# Changes to an antibody Fv against peptide chain release factor 1

The target, from bacterial peptide chain release factor 1: MIQNNQELKATLDRIERFEKQVEKLRQVETNPRNYKLSAGGFLAEIDRMNLEVREYLSIHPNELVEQDAEVNA

The starting antibody Fv: VH: QVQLVQSGAEVKKPGASVKVSCKAFGYTFTDYYIHWVRQAPGQGLEWVGWIYGGNGRTNYAQKFQGRVTMTRDTSISTAYMELSRLRSDDTAVYYCARLNESRYAFDIWGQGTMVTVSS VL: DIQMTQSPSSVSASVGDRVTIACRASESISVELNWYQQRPGKAPQLLIYAAVFLESGVPSRFSGSGSGTDFTLTINSLQPEDFATYYCQQLNRSTSTFGGGTKLEIK

Co-folded model of the target and the binder:
Amino acid sequence: MIQNNQELKATLDRIERFEKQVEKLRQVETNPRNYKLSAGGFLAEIDRMNLEVREYLSIHPNELVEQDAEVNA
Amino acid sequence: QVQLVQSGAEVKKPGASVKVSCKAFGYTFTDYYIHWVRQAPGQGLEWVGWIYGGNGRTNYAQKFQGRVTMTRDTSISTAYMELSRLRSDDTAVYYCARLNESRYAFDIWGQGTMVTVSS
Amino acid sequence: DIQMTQSPSSVSASVGDRVTIACRASESISVELNWYQQRPGKAPQLLIYAAVFLESGVPSRFSGSGSGTDFTLTINSLQPEDFATYYCQQLNRSTSTFGGGTKLEIK
């Protein structure tokens, strides 16, 4: 679960890295079954990370501040 | 230089508690999770739990629930792990490690703290 | 919790050999599998993250593959400095589990 803007940026970077890996697989993997297994794993994680990004961005920054203050108090 | 520096070796008797420290250098401590991992002599790695540097939220492996407490002091960029009611099979090297969110892996490890529990 | 089963528990090989180490998860972890190297008396060091990505400074003779439950670490041309124990790790937002380790002995 993304908790702050640093984690958001790290997650977006990770999505991009996985997208580039799928692009590489499209170029170098000649076996369709191997491609589906390998690329399928990266695509599934891209979907999961995008969901986490959407969940984080759906929360107003003031709600995040209240949550942090409650835990630190 | 990014690094984690841990407190020195401890010798304890069964029933005692130990508190190990892990001081962060060269990065913003409050932006990262610190994980704790132990390794008994000649054995593998065993995950203990994590603490988030920013808000102090924790999660512990089920095996350690009720015996481990993780805390941090943001003013000195330091995480702590305290293990209570020690027994001989808690003898291990205890590591802290930083979670890198871009790699989603432990990219920086402390040097380890040997905790020996003996009668 | 997710169990990680690593095999073999140890392997002896010669310099120049190709060595393969396996890691199996008790349920699918997609590609979220890391590999660490631990030299005697040292802390573990990250080798590979997300099944296939080499950490900075890791020699290209190391490679990883797999998705789902079955993962492999391969060393294509074993060097004397590769004498170490290798651990796989699953890691999610809540918890982490390590494999039991594979001790690689060079002969």

The site was mostly helical. The light chain covered a hydrophobic patch formed by target Phe18, Gly41 and Phe42, with charged residues nearby: Arg14, Arg17, Glu45 and Glu52. The heavy chain lay mainly along the target's N-terminal stretch, from Asn4 to Arg14.

All structures and outcomes here are computed predictions, not assay results. Numbering is sequential along each chain and follows no antibody scheme.

## 1. Light-chain R93W

Arg93, in CDR-L3, formed a salt bridge with target Glu52 and rested against Met1. With R93W, predicted binding went down. The mutant had no reliable pose, but losing the charge pair was a likely cause.

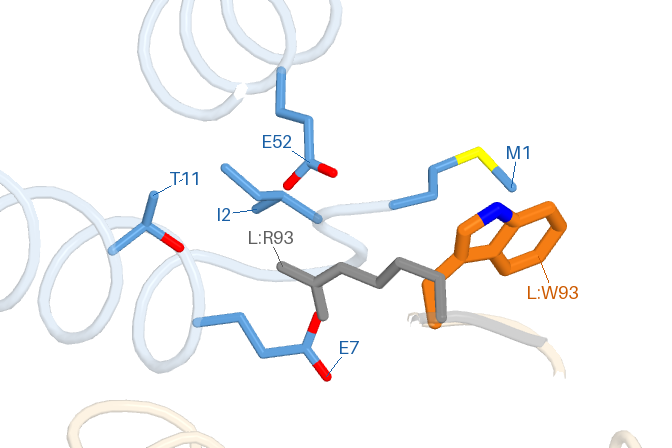
Light-chain R93W laid onto the earlier pose, with the old side chain gray, the new one orange, and target residues including Met1 and Glu52 blue. In every panel, a dashed line is a polar contact in that particular model; the text goes by what most predictions agree on, which may be fewer bonds.

## 2. Light-chain V52I

Val52, in CDR-L2, packed against target Gln21 and Phe42. In modelled binding, the V52I mutant was essentially unchanged. Isoleucine touched the same two residues, so its extra carbon apparently fitted without adding anything useful. Valine stayed.

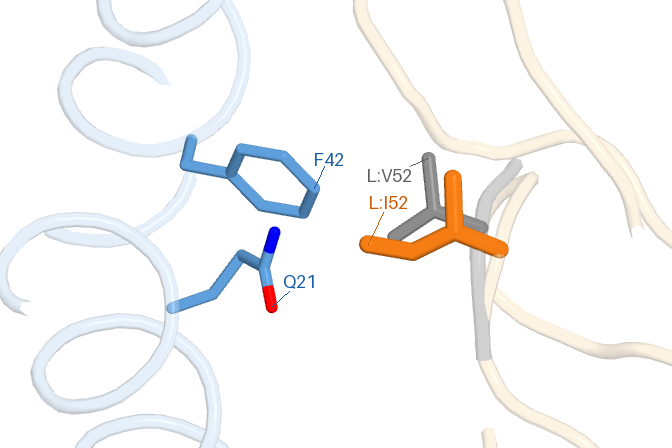
Light-chain V52I beside target Gln21 and Phe42.

## 3. Heavy-chain Y32F with light-chain Y49E and A50G

Heavy-chain Tyr32, in CDR-H1, grazed target Gln6. Light-chain framework Tyr49 lay against target Arg17, and Ala50, in CDR-L2, against target Phe18. The three changes left an Fv predicted to bind about equally well, and none was kept.

Glu49 made salt bridges to target Arg14 and Arg17, but Gly50 gave up Phe18 and only brushed Arg14 and Phe42, while Phe32 had no persistent contact. The new charge pairs may have offset the lost packing.

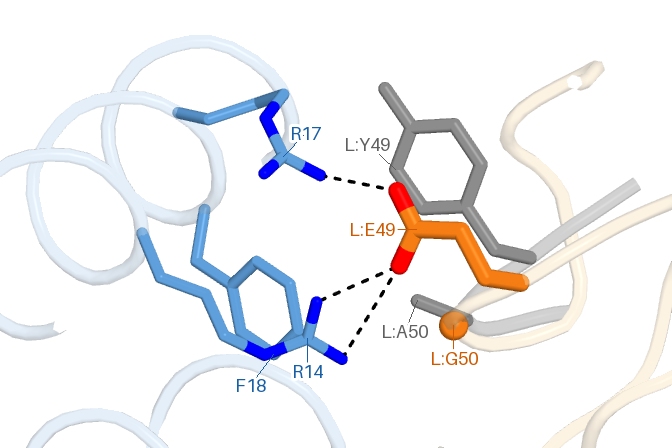
Light-chain Y49E and A50G with target Arg14, Arg17 and Phe18.

## 4. Light-chain V31Y

Val31, in CDR-L1, sat on target Phe18, Gly41 and Phe42. V31Y was predicted to lower affinity. No dependable pose emerged; tyrosine was probably too large for a spot where valine already lay close to the target helix.

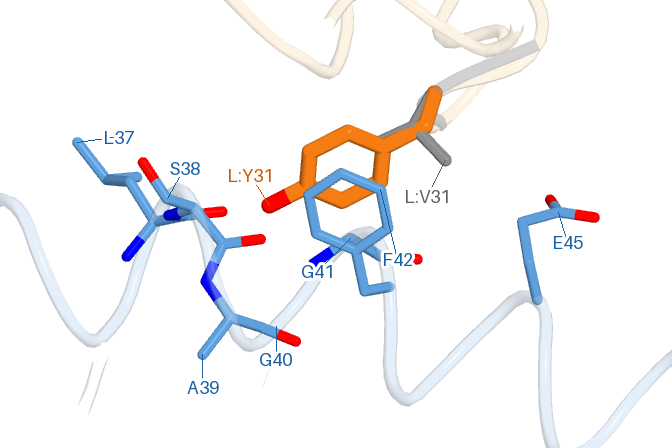
Light-chain V31Y laid onto the earlier pose, near target Gly41, Phe42 and Glu45.

## 5. Heavy-chain N55Y and R103F with light-chain Y49L

Heavy-chain Asn55, in CDR-H2, touched target Val71, and Arg103, in CDR-H3, made a backbone hydrogen bond to target Arg14. Light-chain Tyr49 leaned on target Arg17. With these changes, computed binding fell. The mutant could not be placed with confidence, and no single change could be blamed.

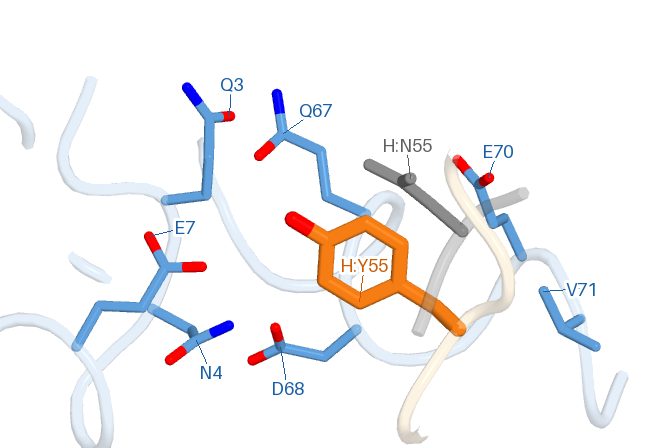
Heavy-chain N55Y among target residues including Asn4, Asp68 and Val71.

## 6. Light-chain V31W

This change put the largest side chain where Val31 met target Phe18, Gly41 and Phe42. Predicted binding of the V31W mutant was severely impaired. Its pose was uncertain, but tryptophan faring worse than tyrosine suggested a size limit: even an aromatic patch may have no room for another ring.

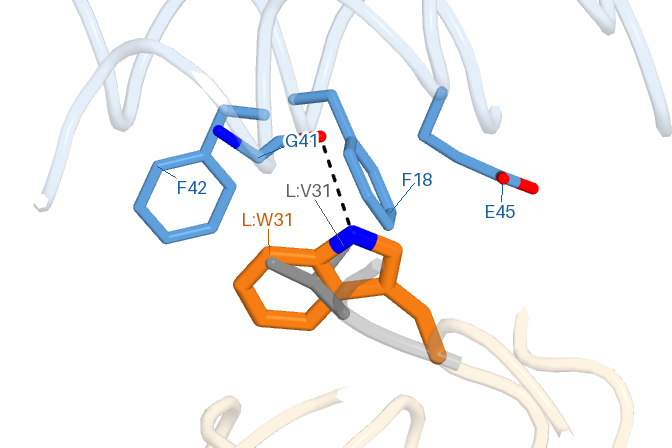
Light-chain V31W with target Phe18, Gly41, Phe42 and Glu45.

## 7. Light-chain V52T

Threonine kept the shape of Val52, which contacted target Gln21 and Phe42, but traded a methyl for a hydroxyl. V52T left the Fv a weaker predicted binder, with no trustworthy pose. Since isoleucine had been tolerated, the position seemed to need a nonpolar surface against Phe42.

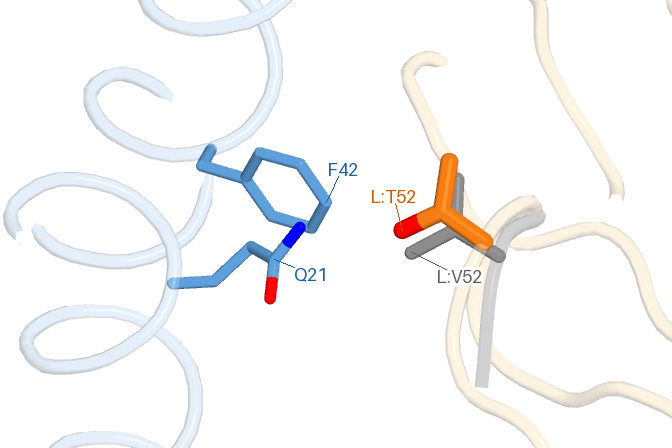
Light-chain V52T beside target Gln21 and Phe42.

## 8. Light-chain S30T

Ser30, in CDR-L1, touched target Glu45 and hydrogen-bonded to it. S30T was predicted to enhance affinity, and this mutant replaced the starting design as the current lead.

Thr30 kept both interactions and also reached target Gly41, although heavy-chain Arg103 lost its backbone hydrogen bond to target Arg14. The added methyl probably helped by covering helix surface that glycine left exposed.

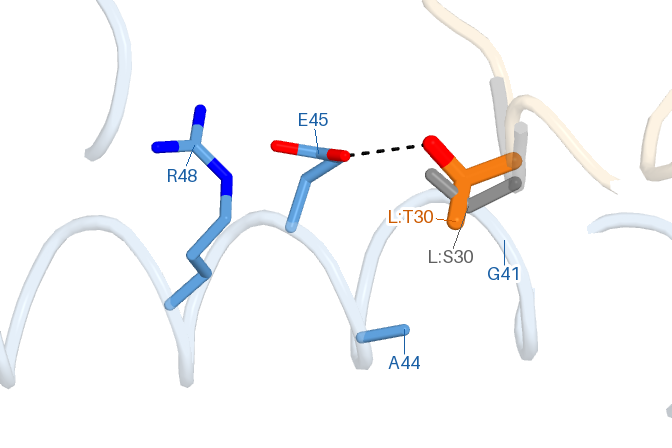
Light-chain S30T with target Gly41, Ala44, Glu45 and Arg48.

## 9. Light-chain R93F

In the current lead, Arg93 paired with target Glu52 but also sat near the like charge of target Arg48. With R93F, predicted binding dropped sharply, and the pose was unresolved. As with tryptophan, the salt bridge probably mattered more than any relief from repulsion.

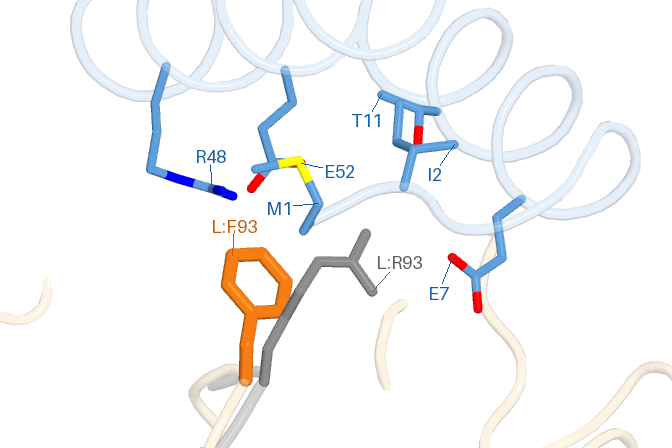
Light-chain R93F laid onto the earlier pose, near target Met1, Arg48 and Glu52.

## 10. Heavy-chain S102Q

Ser102, in CDR-H3, touched target Ala10, hydrogen-bonded to Asp13 and Arg17, and made backbone hydrogen bonds to Arg14 and Arg17. In computed binding, the S102Q mutant was about level with the current lead, which stayed.

The pose shifted, and Gln102 made a backbone hydrogen bond to target Gln21 instead. Heavy-chain Tyr33 picked up target Ala73, while light-chain Val52 lost target Phe42. One set of contacts seemed to have been traded for another of similar worth.

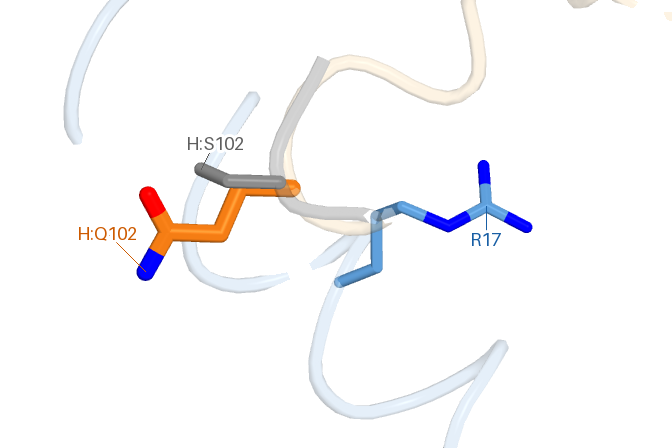
Heavy-chain S102Q near target Arg17, with the old binder laid onto the new pose.

## 11. Heavy-chain Y52Q

Tyr52, in CDR-H2, hydrogen-bonded to target Asn4. Y52Q left the Fv a comparable binder in the prediction and was not carried forward. Glutamine bonded to target Glu7 instead, apparently an even exchange.

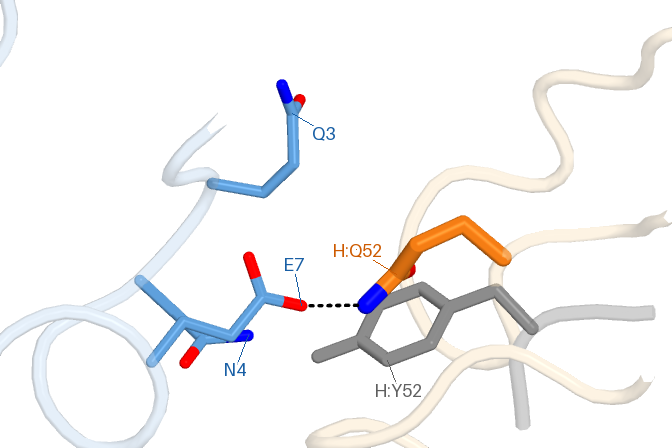
Heavy-chain Y52Q with target Gln3, Asn4 and Glu7.

## 12. Heavy-chain D31V and N55Q with light-chain R93F

Heavy-chain Asp31, in CDR-H1, rested on target Gln6, and Asn55 skimmed target Gln3 and Asn72. Light-chain Arg93 held its salt bridge to target Glu52. The combination was predicted to lower affinity greatly and gave no reliable pose. R93F alone had caused a large loss, so it could have accounted for this one; the heavy-chain changes could not be judged.

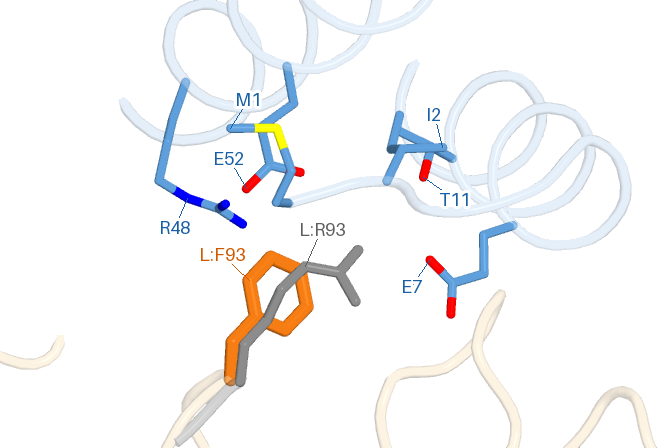
Light-chain R93F from this mutant laid onto the earlier pose, near target Met1, Arg48 and Glu52.

## 13. Heavy-chain G53P with light-chain T30S and L91A

Neither heavy-chain Gly53, in CDR-H2, nor light-chain Leu91, in CDR-L3, consistently touched the target. Light-chain Thr30 contacted target Gly41 and Glu45. With all three changed, modelled binding went down steeply.

Ser30 kept Glu45 but lost Gly41, Pro53 and Ala91 made no lasting contact, and heavy-chain Arg103 regained its backbone bond to target Arg14. These contacts did not explain so large a loss. Proline may have strained its loop, or alanine removed support within the Fv.

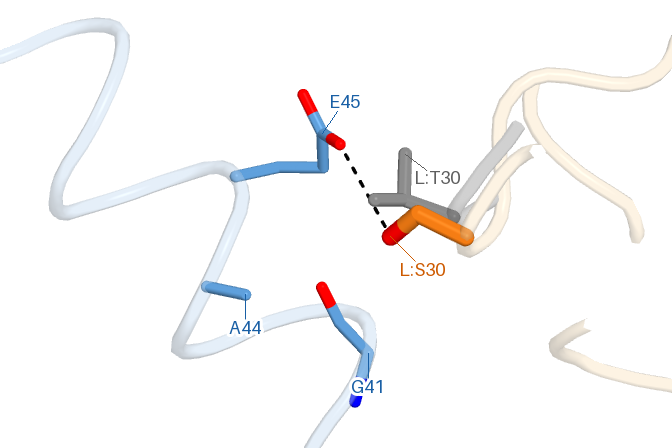
Light-chain T30S with target Gly41, Ala44 and Glu45.

## 14. Heavy-chain S102Y

Ser102 still lay against target Ala10, with hydrogen bonds to Asp13, Arg14 and Arg17. Predicted binding of the S102Y mutant was improved, and it became the current lead.

Tyr102 packed against target Asp13 and Arg14 and kept the backbone bond to Arg14, while light-chain framework Ser67 gained contact with target Leu37. The ring's broad surface, which glutamine lacked, plausibly outweighed the lost hydrogen bonds.

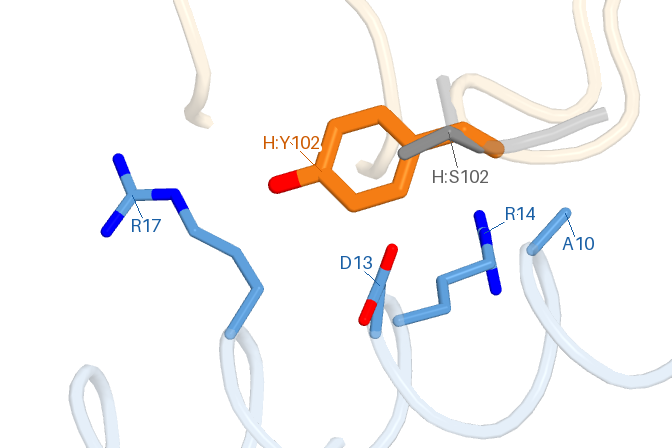
Heavy-chain S102Y with target Ala10, Asp13, Arg14 and Arg17.

## 15. Heavy-chain Y33K, E101S and R103Y

Tyr33, in CDR-H1, made only glancing contact with target Gln3 and Glu7. In CDR-H3, Glu101 pressed against that same Glu7, acid against acid, and Arg103 had a backbone hydrogen bond to target Arg14. The changes left the Fv a far stronger predicted binder, and all were kept.

Lys33 formed a salt bridge with Glu7, Ser101 touched it without the repulsion, and Tyr103 retained the backbone bond. Heavy-chain Asp31 also gained a backbone hydrogen bond to target Asn4. Better charge matching around Glu7 was the likely reason, though no change was tested alone.

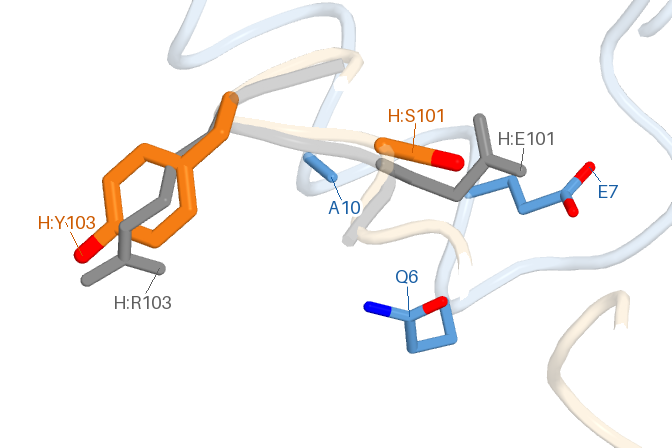
Heavy-chain E101S and R103Y with target Gln6, Glu7 and Ala10.

## The final design and what the target favored

The best design: VH: QVQLVQSGAEVKKPGASVKVSCKAFGYTFTDYKIHWVRQAPGQGLEWVGWIYGGNGRTNYAQKFQGRVTMTRDTSISTAYMELSRLRSDDTAVYYCARLNSYYYAFDIWGQGTMVTVSS VL: DIQMTQSPSSVSASVGDRVTIACRASESITVELNWYQQRPGKAPQLLIYAAVFLESGVPSRFSGSGSGTDFTLTINSLQPEDFATYYCQQLNRSTSTFGGGTKLEIK

It carried light-chain S30T and heavy-chain Y33K, E101S, S102Y and R103Y. It was predicted to bind far better than the starting Fv, with a confidently modelled interface.

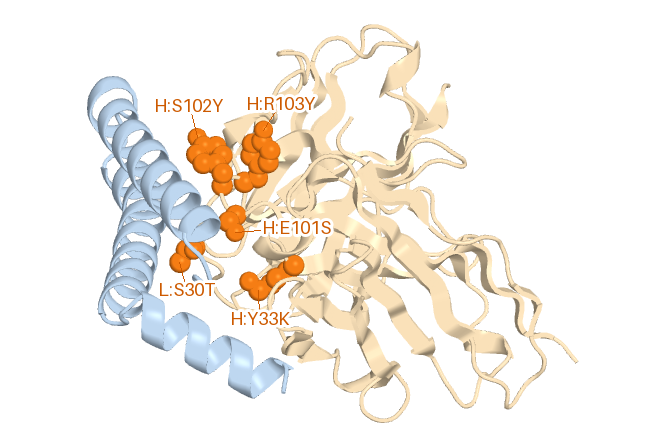
The final complex, with the target pale blue, the binder pale orange and the side chains that differ from the start as orange spheres.

On the light chain, the predictions favored compact Val31 on the target's Phe18, Gly41 and Phe42 patch, where the unvaried Phe53 also packed. They favored threonine at 30, reaching target Gly41 and Glu45, a nonpolar residue at 52, and positive Arg93 facing target Glu52. On the heavy chain, they favored tyrosine at 102 against target Asp13 and Arg14 and, as a set, Lys33 and neutral Ser101 at target Glu7 together with Tyr103.

They argued against large rings at light-chain 31 or 93, a hydroxyl at light-chain 52 and, less directly, an acidic side chain beside target Glu7.